# Reading a minibinder interface on a staphylococcal DNA polymerase X

A phenylalanine stands out from this site, an aromatic ring on a helix among lysines and small residues, near a glycine-rich loop. The target is a family X DNA polymerase from Staphylococcus, possibly just one domain, and the binder is an 88-residue helical miniprotein. All structures and binding outcomes here come from computer prediction, not measurement.

Target sequence: MTKKDVIKLLEQIATYMELKGENTFKISAYRKAAQSLELDERPLDEISDVTELKGIGKGVAEVINDYRETGESQYLQQLQEEVPEGLIPLLKIQGLGSKKIAKLYKELNIVDKASLQVACENGKVSELSGFAKKRNKTY

Starting binder: MRRRRSSSSEYRELRDAVRWMIEDMGIDLNEDEEELYREFLRAVSSGDRREVRRVARRVWRMLSRKLAPFYSREELEEMERDFMALVE

Predicted complex (target, then binder):
Amino acid sequence: MTKKDVIKLLEQIATYMELKGENTFKISAYRKAAQSLELDERPLDEISDVTELKGIGKGVAEVINDYRETGESQYLQQLQEEVPEGLIPLLKIQGLGSKKIAKLYKELNIVDKASLQVACENGKVSELSGFAKKRNKTY
Amino acid sequence: MRRRRSSSSEYRELRDAVRWMIEDMGIDLNEDEEELYREFLRAVSSGDRREVRRVARRVWRMLSRKLAPFYSREELEEMERDFMALVE
Repeated sequence: MTKKDVIKLLEQIATYMELKGENTFKISAYRKAAQSLELDERPLDEISDVTELKGIGKGVAEVINDYRETGESQYLQQLQEEVPEGLIPLLKIQGLGSKKIAKLYKELNIVDKASLQVACENGKVSELSGFAKKRNKTY
Repeated sequence: MRRRRSSSSEYRELRDAVRWMIEDMGIDLNEDEEELYREFLRAVSSGDRREVRRVARRVWRMLSRKLAPFYSREELEEMERDFMALVE
């Protein structure tokens, strides 16, 4: 288990939380925890208490420690069950970040590329705030 | 046009966000800041919209100072907009 494995986990959790519309401050905390680990020069096994790093509180630390002890994250598994799998490929579409995809999911029940295509063809995406009509092309 | 409603459920998201930032992120508060946090919890519990707005703005100013070492100006501005949206 390396520090890079933990950083990747935290970034995955933040992405899934954003896709499901989780508390934006919690999402930011997971991203900052990843940054704090990246900036700390010690290898993971020299960091016994991750809350020593600024920006890593007990909630994020519990997720990190569960991962370190078991090699898996129950929290990530729960998030993966809650987020439609079809949303993940949409992250590769230029102009669609996880925040915009979360809005499409919440507002239009878009759960994959097919449902996004239908919504675009019906003009429903261009009606949604944050999506420009001048770019009403296939995503 | 908002109507008066049950106080504790209306501001649950705001309360949880502030609690998460203070208690879970490990932000250190001095005595005056602890009293502000207690005042905030009382305001949320009462459901007085005017009082919640007043105290929440003070809480955000305190939180933004504590978060500034970790977040860019752009990130803090976005977080402020999200925070104030919960106050309404």

Each design mutates the best design so far and is compared with it. Mutations are always in the binder, and target residues are marked as such.

## Design 1: Phe70Met and Asp82Glu

Phe70, on helix 3, rests against target Lys54 and hydrogen-bonds through its backbone to target Lys32. Asp82, on helix 4, touches target Thr24. The variant shows about the same predicted binding and is not kept. Methionine preserves the contacts at 70, while the longer Glu82 adds a hydrogen bond to target Thr24 and a salt bridge to target Lys99, with no evident net benefit.

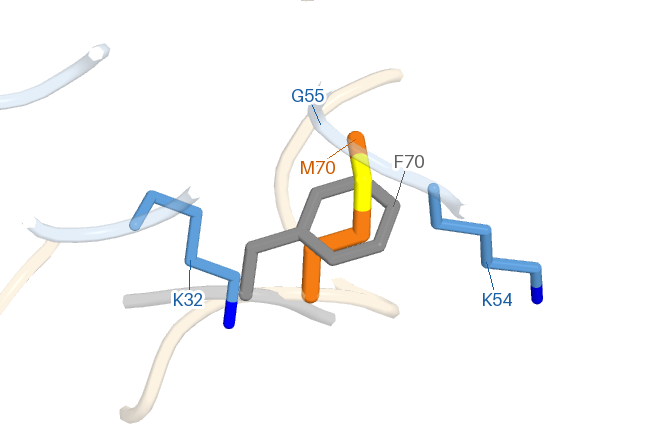
Phe70Met near target Lys32, Lys54 and Gly55, with the old side chain gray, the new one orange and target residues blue. In every panel, a dashed line is a polar contact in that particular model; the text counts only contacts that most of the models share.

## Design 2: Ala17Met and Met21Leu

Both residues lie on helix 1 against target Phe25. Here the pair lowers predicted binding. Both replacements still touch the ring and Met17 reaches target Asn23, but Asp82 leaves target Thr24. Extra bulk may shift the fit, though neither mutation can be singled out.

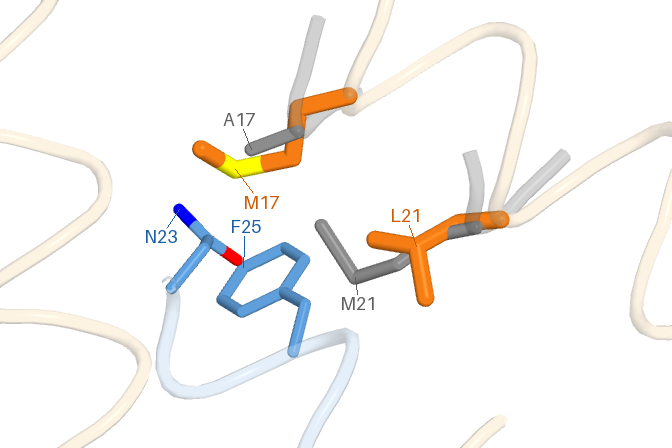
Ala17Met and Met21Leu beside target Asn23 and Phe25.

## Design 3: Ala17Gln and Met21Trp

The same neighbors of target Phe25 become a polar amide and a large aromatic. This variant behaves as a severely compromised binder in the prediction. No reliable bound arrangement emerges, so crowding around the ring is only a guess.

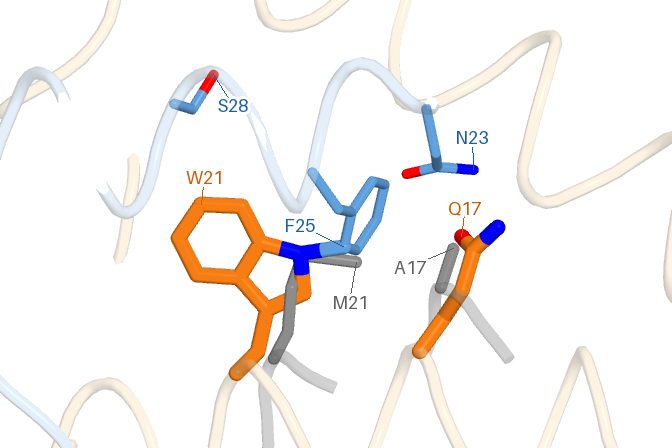
Ala17Gln and Met21Trp with target Asn23, Phe25 and Ser28.

## Design 4: Trp20Phe and Asp24Ser

On helix 1, Trp20 lies against target Lys26 and Ala29, and Asp24 hydrogen-bonds to the backbone of target Gly59. What this pair does is boost predicted binding greatly, making it the best design so far.

Phe20 keeps the old contacts and adds target Phe25, which binder Met25 now also touches. Ser24 and binder Glu23 form backbone-to-backbone hydrogen bonds with target Gly57 and Gly59, respectively. The smaller side chains probably let the helix settle against the glycine-rich loop, but the credit belongs to the pair.

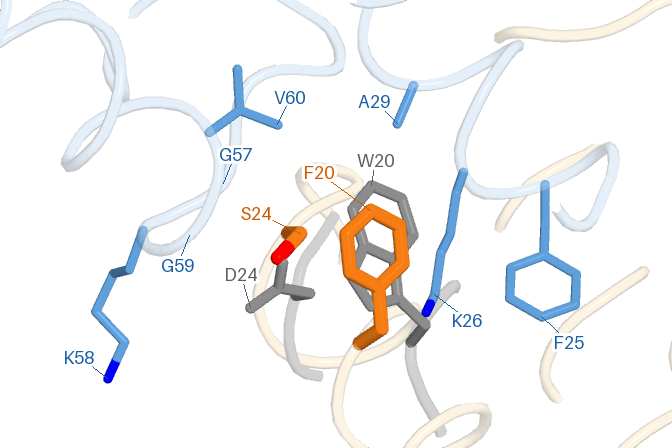
Trp20Phe and Asp24Ser with target Phe25, Lys26, Ala29 and Gly57 through Val60.

## Design 5: Phe70Ile

Phe70 now touches target Lys54 and Gly55 and retains its backbone bond to target Lys32. With isoleucine, the modelled interaction is favored, and this becomes the best design so far. Ile70 keeps those contacts and also nestles against target Lys32, whose salt bridge to binder Glu75, lost in design 4, returns. A compact, branched side chain seems to suit the nonpolar stems of these lysines.

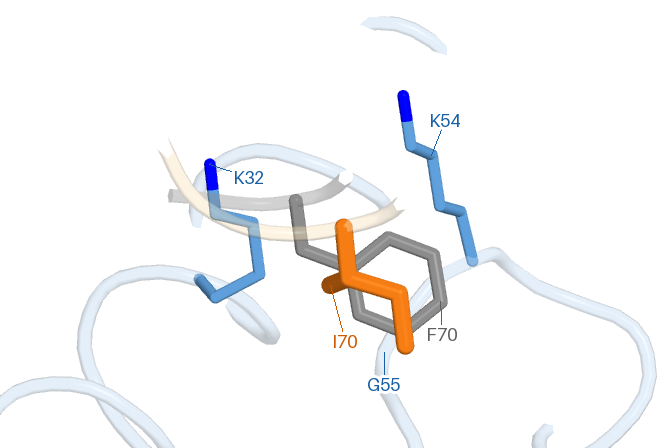
Phe70Ile among target Lys32, Lys54 and Gly55.

## Design 6: Met25Arg and Glu78Phe

Binder Met25, in the loop after helix 1, covers target Phe25 and Ala29. Glu78, on helix 4, forms a salt bridge with target Lys99. Evaluated computationally, the pair hurts binding badly. Arg25 loses the ring, Phe78 finds no stable partner, and the backbone bonds to target Gly57 and Lys58 disappear. Putting charge on a nonpolar patch and removing a salt bridge could both contribute.

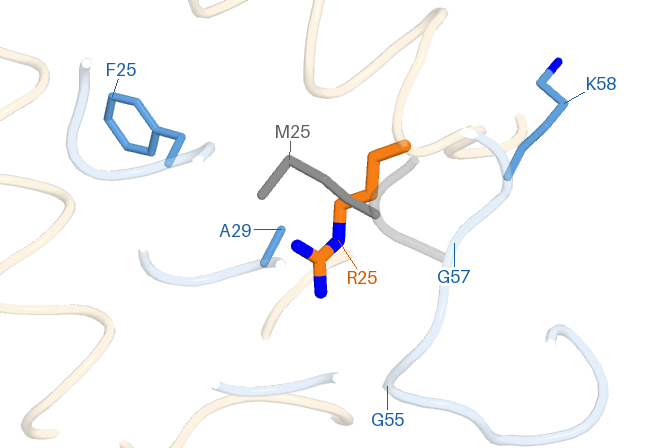
Met25Arg with target Phe25, Ala29, Gly55, Gly57 and Lys58.

## Design 7: Ile70Asp and Glu78Gln

Ile70 sits against target Lys32, Lys54 and Gly55, while Glu78 pairs with target Lys99. The variant shows reduced predicted binding. Asp70 gains a salt bridge to target Lys54 but gives up its other packing, and neutral Gln78 merely touches target Thr24. The new charge pairing apparently cannot repay the combined losses.

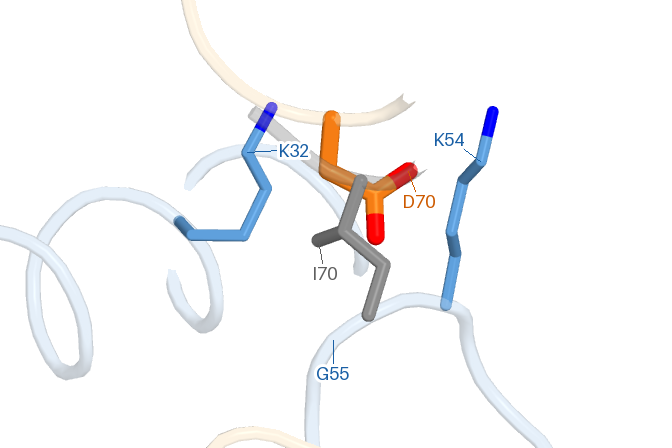
Ile70Asp beside target Lys32, Lys54 and Gly55.

## Design 8: Met25Val

Binder Met25 spans target Phe25 and Ala29. Here valine lowers predicted binding. It only grazes target Ala29 and the glycine-rich loop, and it misses the ring. Being hydrophobic is probably not enough without methionine's reach.

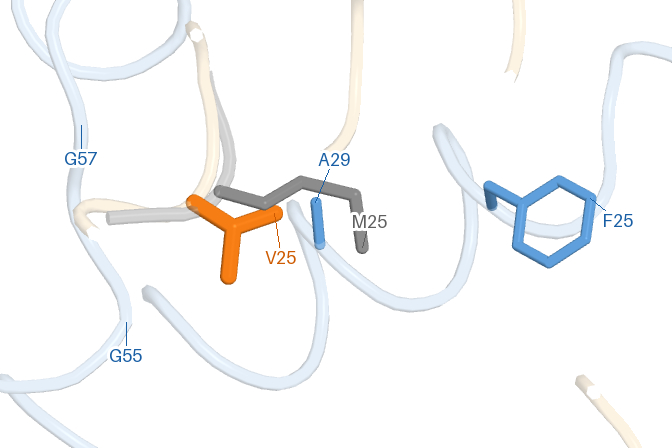
Met25Val near target Phe25, Ala29, Gly55 and Gly57.

## Design 9: Phe20Glu and Asp82Ser

Phe20 contacts target Phe25, Lys26, Ala29 and Tyr30, and Asp82 hydrogen-bonds to both the backbone and side chain of target Thr24. This variant behaves as a weaker binder in the model. Glu20 retains only target Lys26, now with a salt bridge, and Ser82 is barely in contact. Either the lost packing or the lost hydrogen bonds could explain the drop.

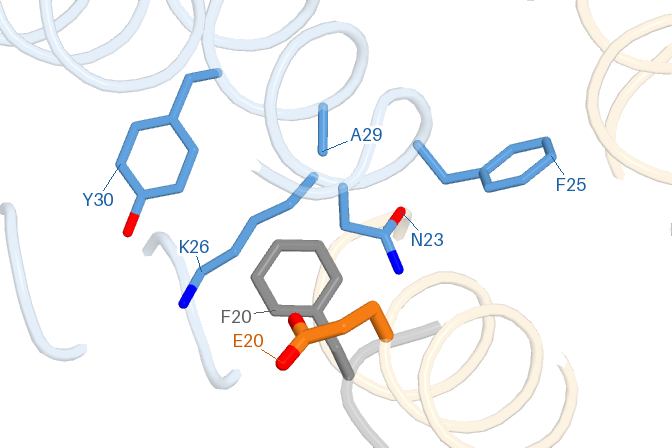
Phe20Glu with target Asn23, Phe25, Lys26, Ala29 and Tyr30.

## Design 10: Tyr71Arg and Asp82Glu

Tyr71, in the loop after helix 3, leans on target Ser28 and Lys32, while Asp82 bonds to target Thr24. What this pair does is cut predicted binding sharply. Arg71 gains hydrogen bonds to target Ser28, but Glu82 loses those to target Thr24, Ile70 loses packing, and the Glu75 salt bridge breaks. A positive charge beside target Lys32 may be part of the trouble.

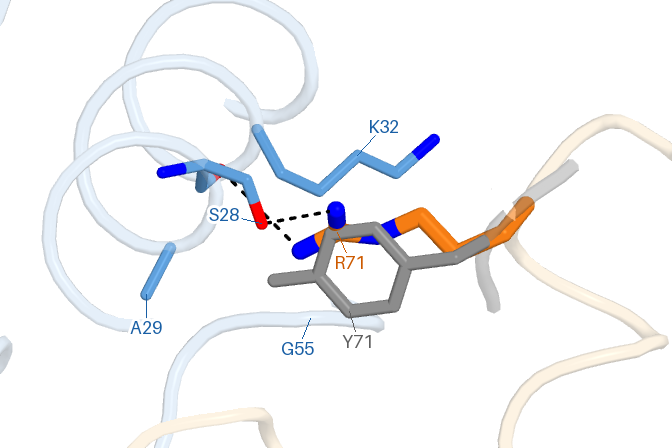
Tyr71Arg near target Ser28, Ala29, Lys32 and Gly55.

## Design 11: Asp82Thr

Asp82 holds target Thr24 by both backbone and side chain. With threonine, the modelled interaction is essentially unaffected, so aspartate stays. Thr82 keeps the side-chain hydrogen bond and trades the backbone one for contact with target Phe25, suggesting that charge is dispensable here.

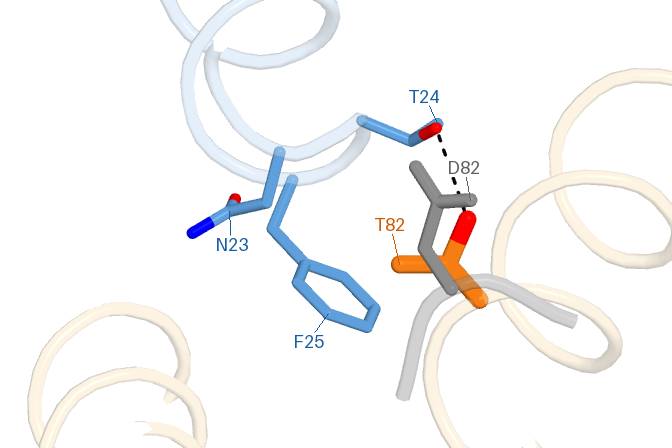
Asp82Thr beside target Asn23, Thr24 and Phe25.

## Design 12: Ile70Trp

Ile70 fits among target Lys32, Lys54 and Gly55. Tryptophan, when modelled, hurts binding severely. The backbone bond survives, but the side chain packs only against target Lys54. Its broad, rigid rings are probably too large to sit where isoleucine does.

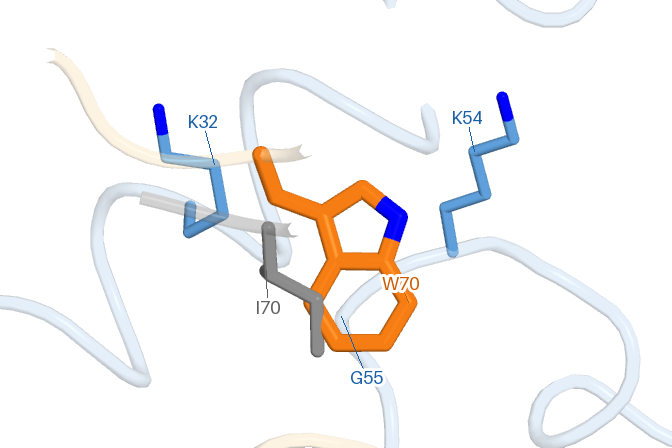
Ile70Trp with target Lys32, Lys54 and Gly55.

## Design 13: Gly26Glu

Binder Gly26, in the loop after helix 1, brushes target Gly55, Ile56 and Gly57. The variant shows reduced predicted binding. Glu26 touches target Lys58, but the backbone bonds from Glu23 and Ser24 to target Lys58 and Gly57 are lost. A side chain here likely holds the two backbones apart.

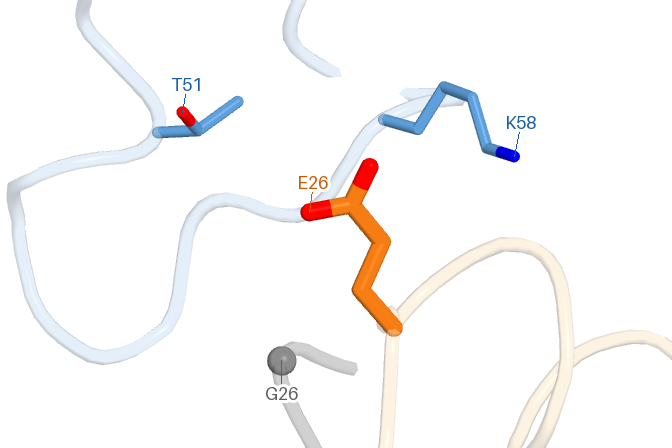
Gly26Glu near target Thr51 and Lys58, with the old binder laid onto the new pose.

## Design 14: Phe20Tyr and Glu78Ile

Phe20 rests on target Phe25, Lys26, Ala29 and Tyr30, and Glu78 pairs with target Lys99. Here the mutations lower predicted binding. Tyr20 loses target Tyr30, and Ile78 makes no lasting contact. The added hydroxyl, the missing salt bridge or both may be responsible.

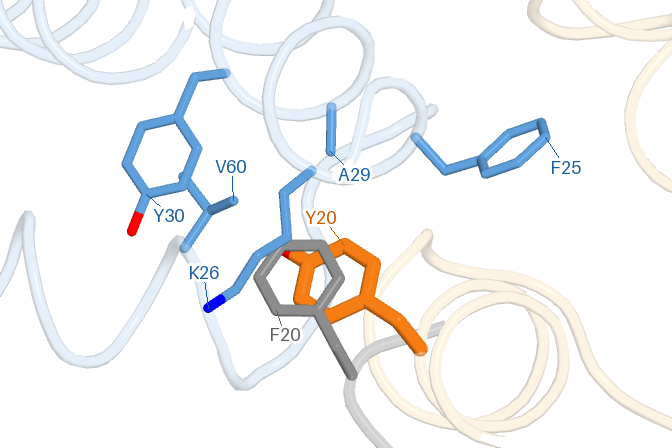
Phe20Tyr with target Phe25, Lys26, Ala29, Tyr30 and Val60.

## Design 15: Met79Phe

Met79, on helix 4, touches target Phe25. The variant behaves as an improved binder in the prediction and becomes the best design so far. Phe79 spreads across target Thr24, Phe25 and Ser28, Glu78 gains a backbone hydrogen bond to target Thr24, and Asp82 adds contacts with target Asn23 and Phe25. The flat ring seems to seat helix 4 more snugly, outweighing the loss of the Glu75 salt bridge.

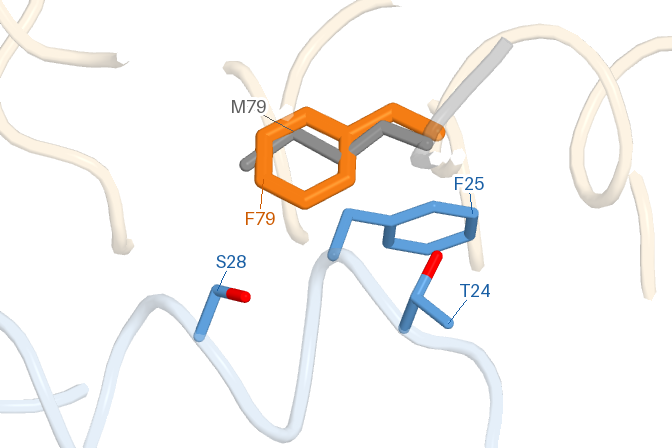
Met79Phe against target Thr24, Phe25 and Ser28.

## Design 16: Leu86Tyr

Leu86, near the end of helix 4, only skims target Asn23 and Phe25. What tyrosine does is leave predicted binding about as it was, so leucine stays. Tyr86 touches and hydrogen-bonds to target Asn23, but at the interface's edge that bond may merely replace one to water.

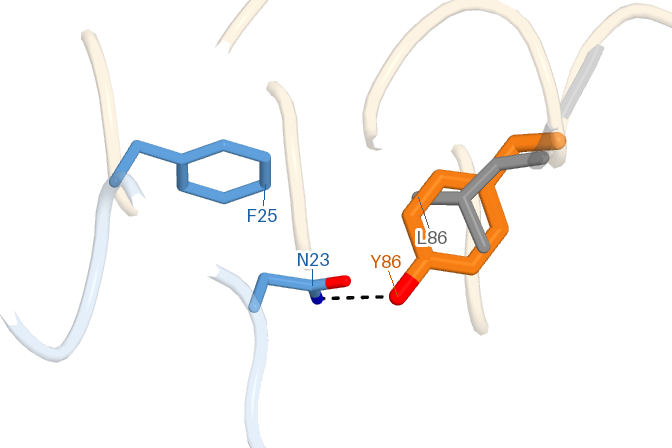
Leu86Tyr near target Asn23 and Phe25.

## Design 17: Gly26Asn and Tyr71Gln

Binder Gly26 lies by the target's glycine-rich loop, and Tyr71 against target Ser28 and Lys32. With these mutations, the modelled interaction is strongly disfavored. The binder has no dependable placement, so contacts cannot explain the result, although both positions also featured in earlier predicted losses.

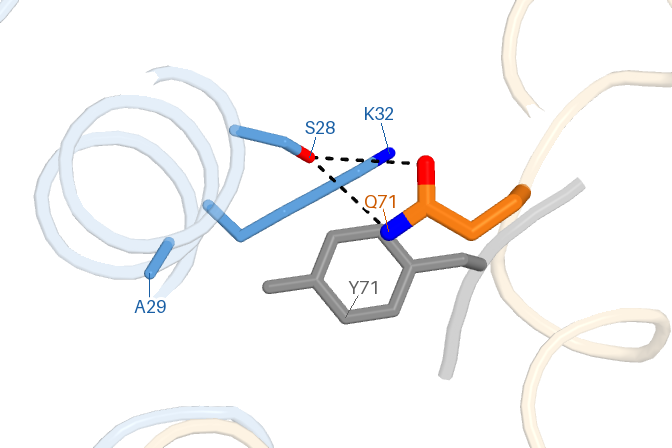
Tyr71Gln with target Ser28, Ala29 and Lys32.

## Design 18: Phe20Trp and Phe83Arg

Phe20 covers target Phe25, Lys26, Ala29 and Tyr30, while Phe83, on helix 4, just grazes target Phe25. Evaluated computationally, the pair hurts binding greatly. Trp20 keeps the same partners and Arg83 touches target Asn23, but the contacts Glu78 and Asp82 gained in design 15 vanish. Helix 4 may be displaced, though by which mutation is unclear.

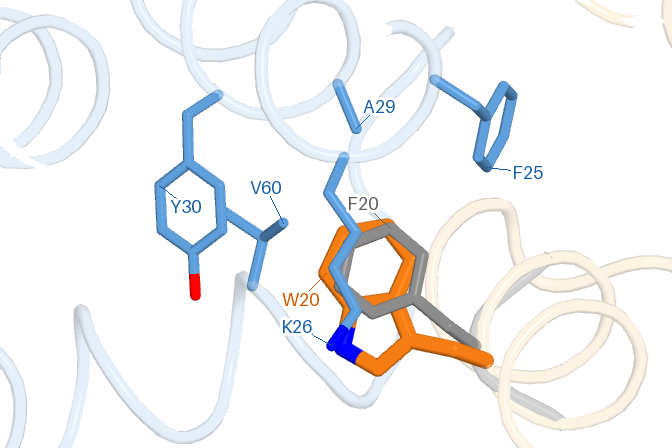
Phe20Trp with target Phe25, Lys26, Ala29, Tyr30 and Val60.

## Design 19: Phe20Met

Phe20, against the same target patch, is now mutated alone. The variant shows reduced predicted binding. Met20 holds only target Lys26, binder Met25 leaves target Ala29, and Glu78 leaves target Thr24. A slender chain apparently cannot fill the space the phenyl ring does.

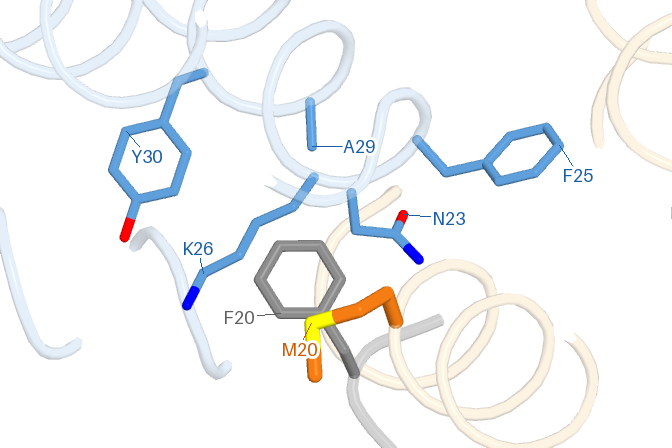
Phe20Met near target Asn23, Phe25, Lys26, Ala29 and Tyr30.

## What this target wants from a binder

The overall best is design 15, carrying Trp20Phe, Asp24Ser, Phe70Ile and Met79Phe. It is predicted to bind far better than the starting design, with a confidently modelled interface.

Final binder: MRRRRSSSSEYRELRDAVRFMIESMGIDLNEDEEELYREFLRAVSSGDRREVRRVARRVWRMLSRKLAPIYSREELEEFERDFMALVE

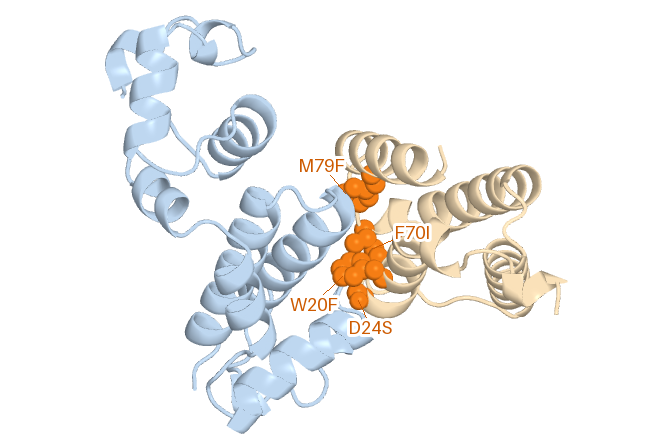
The final complex, with the target pale blue, the binder pale orange and side chains that differ from the start as orange spheres.

The predictions favor a close nonpolar collar around target Phe25: phenylalanines at binder positions 20 and 79, a long methionine at 25, and Ala17 and Met21 left in place. They favor Ser24 and Gly26, small residues that appear to let the binder's backbone bond to the target's glycine-rich loop. Against target Lys32, they favor compact Ile70 with Tyr71 beside it. At 82, aspartate or threonine can hydrogen-bond to target Thr24. Glu78 seems worth keeping, though it is never mutated alone.

The predictions argue against tryptophan at 70, a short side chain at 25, adding a side chain at 26, and giving up the ring at 20. Despite the target's many lysines, no design that trades nonpolar packing for a salt bridge comes out ahead.